# Minibinder variants against an Emticicia HTH LytTR-type domain-containing protein

Target sequence: MQLKNTQQICHLEGSINYTIVHFNTGRKEVLAYTLKKCEALLDESDSGHFIRIHKSFLVNKSSIKEIKPRPLNKVVLYSGIELPLARRRNKFNLEDPNNLLHTEK

Starting binder: QNYNAEEIPEAFIREFNSLGSEDQDAGIRFFEKFMRLKRRLKRNPLSEEERREIEARAIALFRRFQRRIRESIRRRQ

Computed backbone of the complex, before any changes:
């Protein structure tokens, strides 16, 4: 089983029983999967393109404009949306010269 | 169809994709209100009457959402 149109996905937003898929067009879909399940499916079909930045957010790397390090802990998307970045997930190795979040905790 | 509260999240997902883009935010708000009511059913000690009242509100909320979907489809035709 695979998620569809994954290259058009901007980010995914998780809730307890469902996930909202946010597409680059602004359109949304709702899936009967947890964010953890969506992450696993994308790791199988689209490995390396999505990154979990928060318990509630999984983001297409292509959508990331900037990562704001501590104390702000935000991921800024090219759309202008800012998403929270969890401290324990700051080991990302993003190709951004200002990205300090992949340092050891 | 006669839904119980356990079946409504899946029914919502099936029908949500029929909304036009202009109605999706409202659809998500309906769904979020429904899920708050459902959490009350699962986590709070409730009398039988309180349970019936919350279930009736959740079903009514879903029926309002279904009307929104029918209106959205009709506007696009």
């Amino acid at each position: 089983m695979q998620l569809k149109n994954t290259q058009q996905i901007c980010h995914l937003e998780g809730s307890i029983n469902y996930t909202i898929v946010h597409f680059n067009t602004g359109r949304k879909e709702v899936l009967a999967y947890t964010l953890k399940k969506c992450e696993a499916l994308l790791d199988e079909s689209d490995s390396g393109h999505f990154i979990r930045i928060h318990k509630s957010f999984l983001v297409n790397k292509s959508s990331i404009k900037e990562i704001k390090p501590r104390p702000l802990n935000k991921v800024v998307l090219y759309s202008g949306i800012e998403l929270p970045l969890a401290r324990r997930r700051n080991k990302f190795n993003l190709e951004d010269p200002n990205n300090l979040l992949h340092t050891e905790k | 169809q006669n839904y119980n509260a356990e079946e409504i999240p899946e029914a919502f997902i099936r029908e949500f994709n029929s909304l036009g883009s202009e109605d999706q935010d409202a659809g998500i708000r309906f769904f979020e209100k429904f899920m708050r009511l459902k959490r009350r059913l699962k986590r709070n000690p409730l009398s039988e009457e309180e349970r019936r009242e919350i279930e009736a509100r959740a079903i009514a909320l879903f029926r309002r959402f279904q009307r929104r979907i029918r209106e959205s489809i009709r506007r696009r035709q």

All structures and binding outcomes here are computed predictions, not measurements.

## 1. I28M

I28M raises predicted affinity and becomes the current lead. The helix 2 isoleucine rests against target I20, while methionine also reaches target K28, plausibly because it is longer and more flexible. Binder I13 gains contact with target Y18, and binder N17 gains a hydrogen bond to the target V30 backbone.

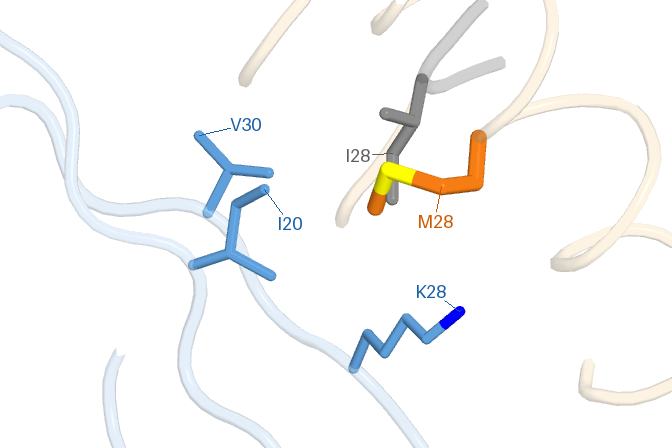
I28M beside target I20, K28 and V30, with the old side chain gray, the new one orange and target residues blue. Dashes in these pictures mark polar contacts in a single prediction; the text follows the consensus of the predictions, so the two can differ.

## 2. I13Q + S21H

I13Q + S21H ranks far lower, with no reliable binding mode. In the current lead, I13 on helix 1 covers target Y18, V30 and A32, while S21 only grazes target R27. A polar amide may suit that hydrophobic patch poorly, although the histidine could also contribute.

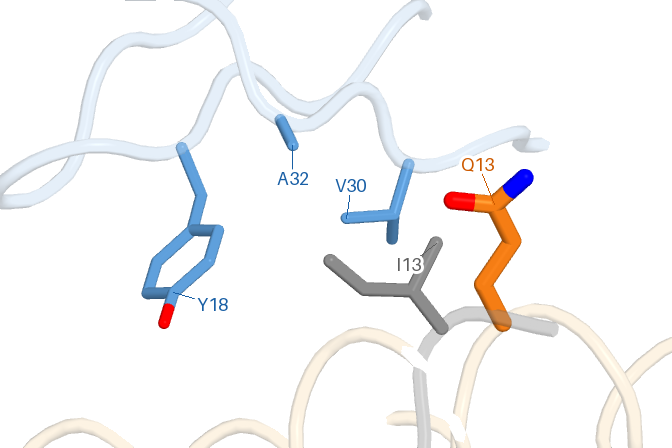
I13Q near target Y18, V30 and A32, with the variant overlaid on the earlier pose.

## 3. F31M + K42A

F31M + K42A comes out far behind in the prediction. Methionine keeps the phenylalanine's contacts with target Y18 and V30, but alanine gives up the lysine's contact with target I16. Binder I13 loses target Y18, though new contacts form elsewhere. Either the missing aromatic ring or the shortened side chain could be responsible.

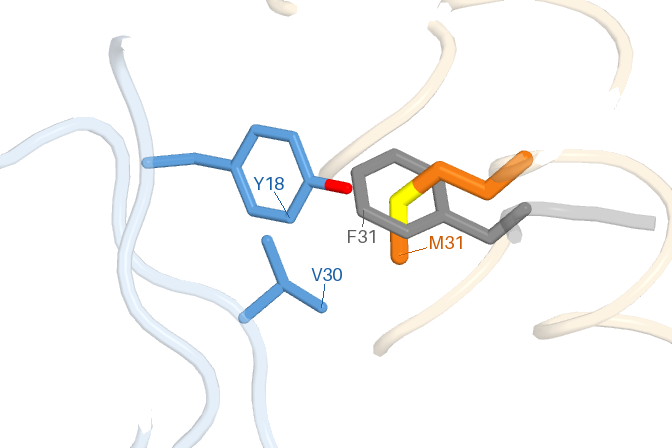
F31M beside target Y18 and V30.

## 4. F16L + F31K

By the model, F16L + F31K is much less likely to bind, and its placement is uncertain. Both phenylalanines meet target V30, with F16 also touching target K28 and F31 target Y18. Removing both rings and adding a charge probably disrupts this hydrophobic cluster.

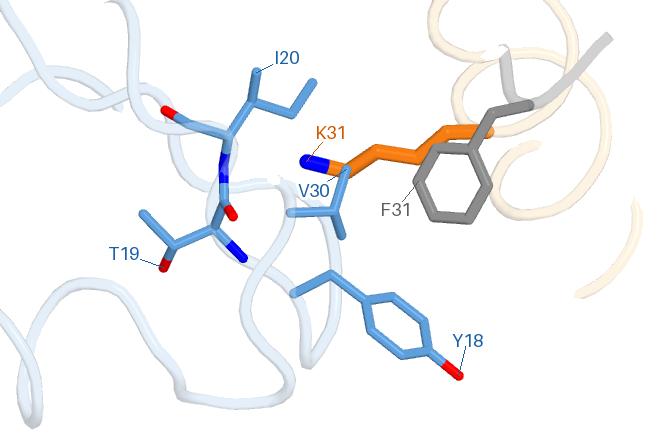
F31K near target Y18, T19, I20 and V30, with the variant superimposed on the earlier pose.

## 5. Q24H + R39E

Predicted affinity is lower for Q24H + R39E. On helix 2, histidine preserves the glutamine's contacts with target R27 and K28, including the hydrogen bond to the latter's backbone. Glutamate retains the arginine's hydrogen bond to target S15 and adds contact with target I16. Binder F16 loses target K28, but with gains elsewhere, the contacts do not clearly explain the decline.

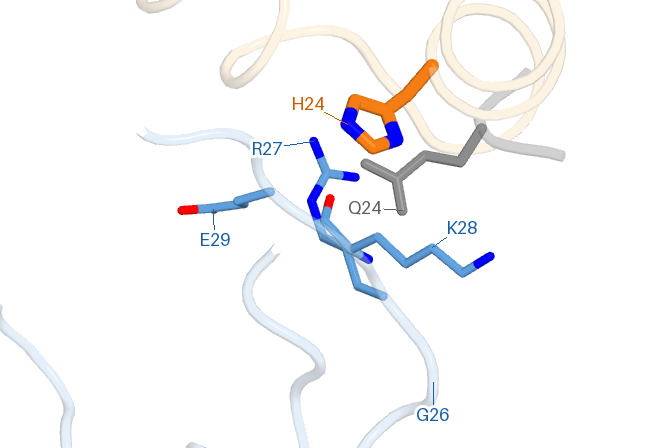
Q24H beside target G26, R27, K28 and E29.

## 6. I13M + F16H

I13M + F16H is predicted to be strongly deleterious and yields no dependable complex. The original helix 1 residues both lie against target V30, with target Y18, A32 and K28 around them. A flexible methionine and a more polar ring may cover this surface less well.

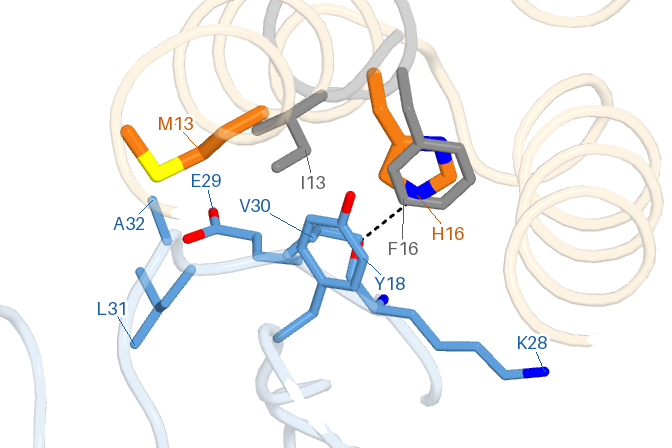
I13M + F16H with target Y18, K28, E29, V30, L31 and A32.

## 7. E7A + R39N

E7A + R39N comes out ahead in the prediction and is carried forward as the current lead. Position 7 has no consistent target contact in either form. Position 39 trades a hydrogen bond to target S15 for one to target N17, while binder I13 loses target Y18. The short, neutral amide may suit this loop, but its effect cannot be separated from the alanine's.

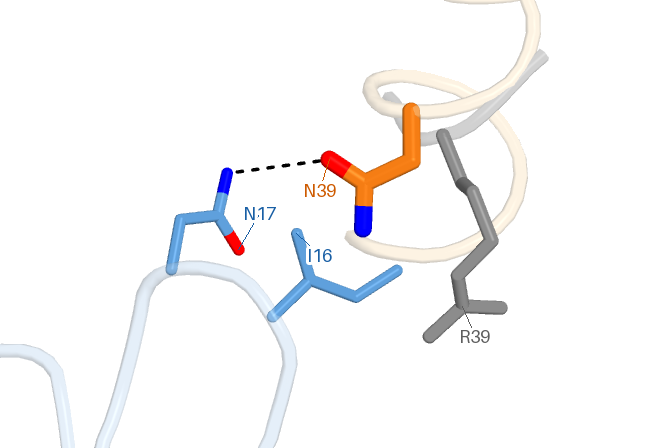
R39N beside target I16 and N17, with the old binder overlaid on the new pose.

## 8. I13L + M35W

For I13L + M35W, predicted affinity is much lower. Leucine keeps target V30 but loses target A32. Tryptophan on helix 2 adds target N17 to the methionine's contact with target Y18, yet binder F16 loses target K28 and binder Q24 loses target R27. The altered branching or added bulk may unsettle the wider fit.

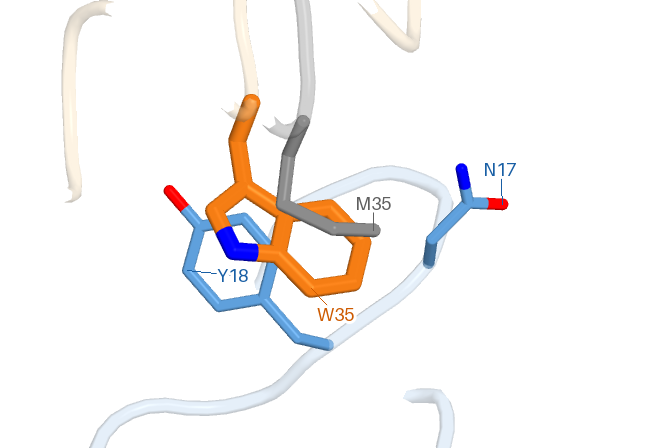
M35W beside target N17 and Y18.

## 9. P9F

P9F ranks far below the current lead. Neither residue maintains contact with the target, but the binder moves and its Q24 loses target R27. The effect is probably indirect: proline may shape the start of helix 1 in a way that bulky phenylalanine cannot.

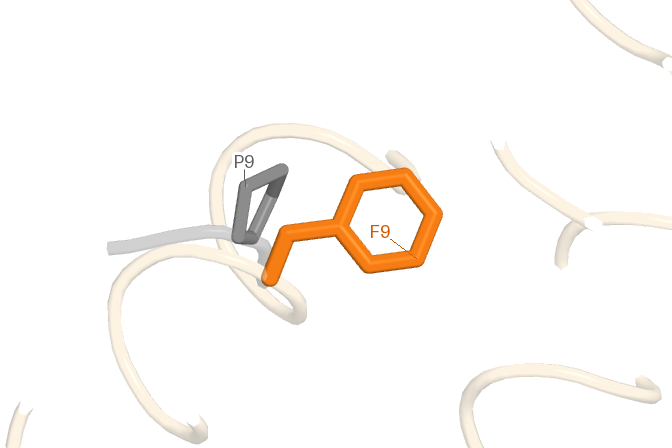
P9F, with no target residue close enough to draw.

## 10. E32A

E32A is predicted to be deleterious. The helix 2 glutamate lightly brushes target Y18 and I20, whereas alanine brushes only target Y18. The longer side chain may help cover the interface edge, although such faint contacts offer a weak explanation.

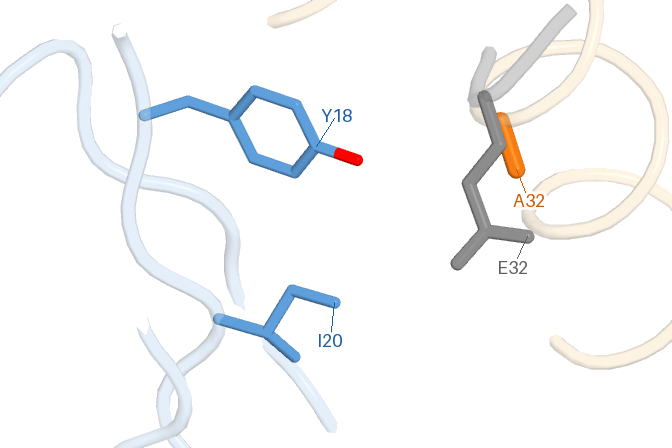
E32A beside target Y18 and I20.

## 11. Q24V + R43K

Q24V + R43K falls far behind in the prediction, without a well-defined binding mode. R43 only skims target I16, and lysine preserves its charge. Valine is the likelier cause, as its side chain cannot reproduce the glutamine's hydrogen bond to the target K28 backbone.

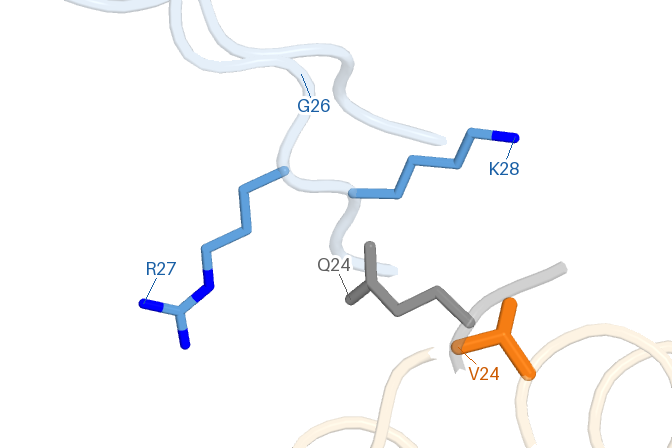
Q24V with target G26, R27 and K28.

## 12. Q24I

Q24I alone makes binding much less likely by the model, again leaving the placement unresolved. Histidine at this position retains the hydrogen bond to the target K28 backbone and a defined complex, whereas the branched, nonpolar isoleucine and valine give no reliable one. This suggests that the target strand needs a polar partner here.

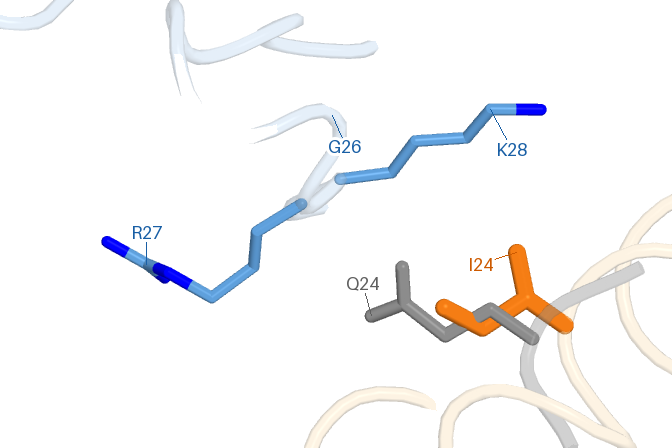
Q24I with target G26, R27 and K28.

## 13. N17Q + S18N

With N17Q + S18N, predicted affinity drops sharply and no credible arrangement emerges. Binder N17 on helix 1 hydrogen-bonds to target R27 through backbone, touches target E29 and bonds to the target V30 backbone. Binder S18 only just reaches target R27. Glutamine's extra methylene may misalign the amide, though neither mutation is tested alone.

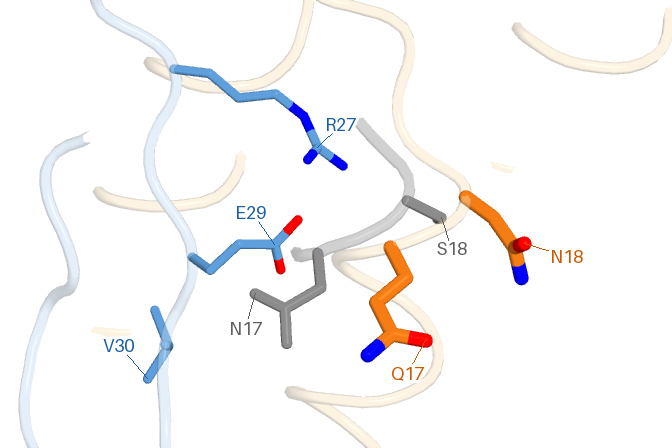
N17Q + S18N with target R27, E29 and V30.

## 14. M28L + L61I

M28L + L61I ranks higher and becomes the current lead. Leucine keeps the methionine's contact with target I20, and binder F16 gains target E29. Position 61, on helix 3, makes no lasting target contact before or after. Leucine may fit target I20 with less flexibility than methionine and better helix propensity than the original isoleucine, but L61I could also help indirectly.

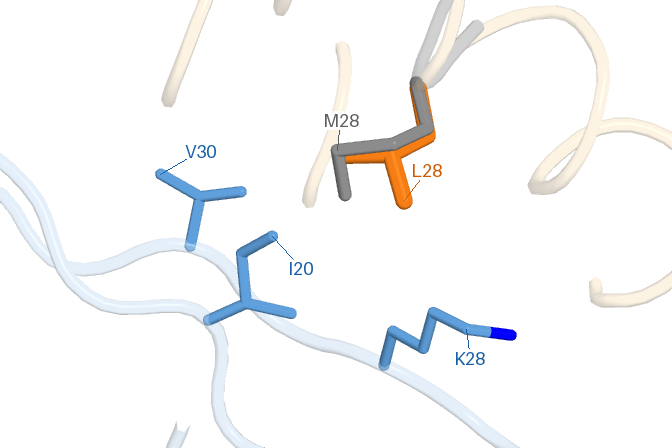
M28L beside target I20, K28 and V30.

## 15. P9F + R57E

P9F + R57E is predicted to be highly deleterious. Neither position engages the target consistently in either form. Binder N17 gains packing against target V30, but binder I13 loses target A32, F16 loses target E29, and L19 loses its backbone hydrogen bond to target R27. The earlier P9F result suggests that this mutation could suffice to disturb the fit.

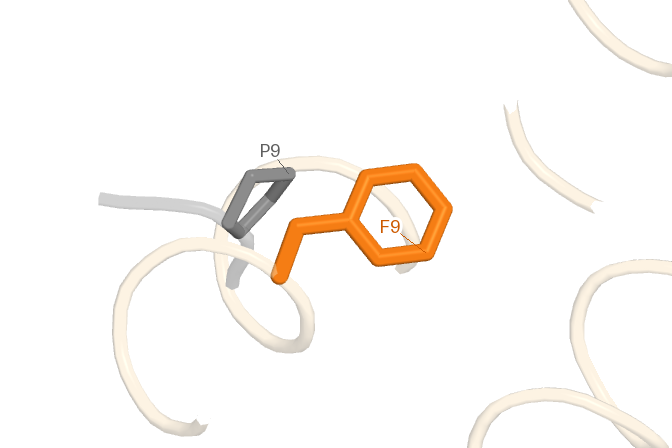
P9F, with no target residue within drawing range.

## 16. L19Y + F31L

L19Y + F31L ranks much lower. Tyrosine, in the loop between helices 1 and 2, preserves the backbone hydrogen bond to target R27. Leucine keeps target Y18 but loses target V30, and binder Q24 loses target R27. Phenylalanine may span the patch better, although every replacement of F31 comes with a second mutation.

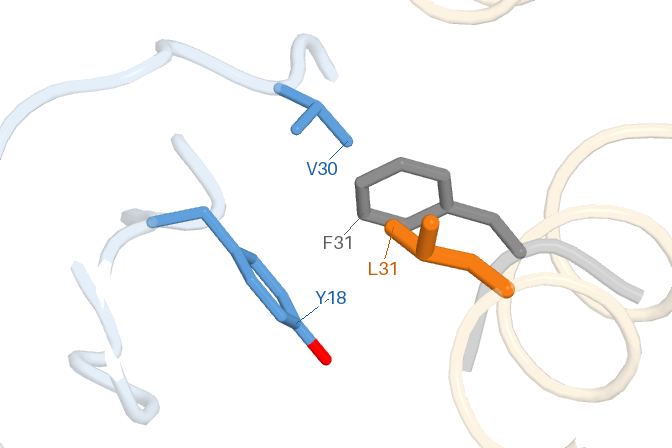
F31L beside target Y18 and V30.

## 17. M35A + N39E

Predicted affinity is far lower with M35A + N39E. Alanine still touches target Y18 but offers less surface than methionine. Glutamate contacts target I16 and forfeits the asparagine's hydrogen bond to target N17. Either change could weaken the modelled hold on this loop.

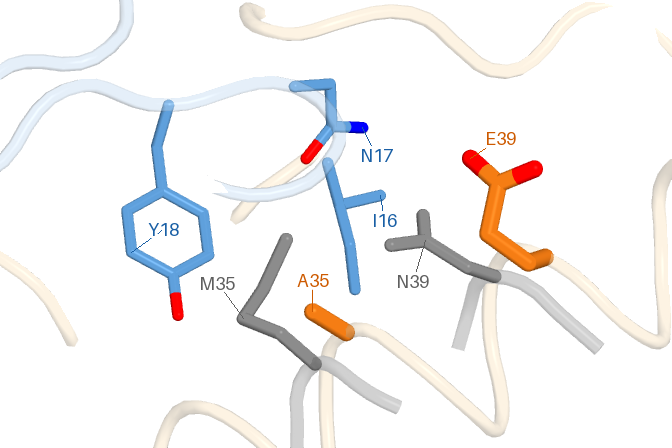
M35A + N39E beside target I16, N17 and Y18.

## Final design and target preferences

Variant 14 is the best overall, carrying E7A + I28L + R39N + L61I relative to the start. It ranks far higher than the starting binder, and its interface is predicted with confidence.

Final sequence: QNYNAEAIPEAFIREFNSLGSEDQDAGLRFFEKFMRLKNRLKRNPLSEEERREIEARAIAIFRRFQRRIRESIRRRQ

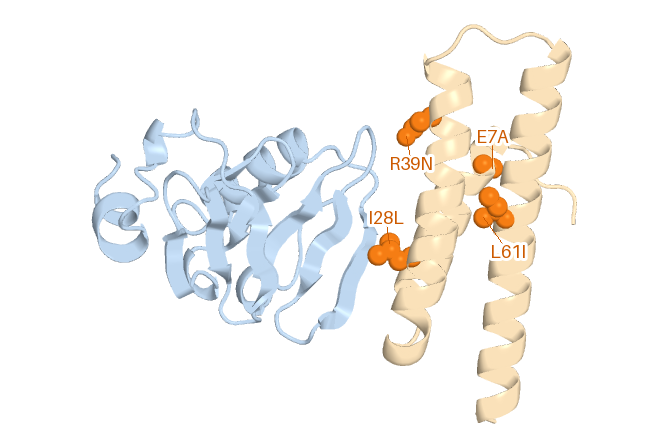
The final complex, with the target pale blue, the binder pale orange and side chains that differ from the start as orange spheres.

The predictions favor hydrophobic coverage of target Y18, I20, V30 and A32. In the binder, this means isoleucine at 13, phenylalanine at 16 and 31, leucine or methionine at 28, and methionine at 35. Most of these preferences are inferred from paired mutations.

Along the target strand from R27 to V30, the models favor precisely placed polar groups. Binder N17 and Q24 hydrogen-bond to the target backbone, and the binder L19 backbone bonds to target R27. Binder D25, never varied, forms a salt bridge with target K28. At the nearby loop, asparagine at binder position 39 pairs with target N17.

The clearest changes to avoid, each unfavorable alone in the predictions, are Q24I, P9F and, to a lesser degree, E32A. Variants that replace the phenylalanines, alter I13 or M35, lengthen binder N17 or put glutamate at 39 also rank lower, though a partner mutation may share the cost.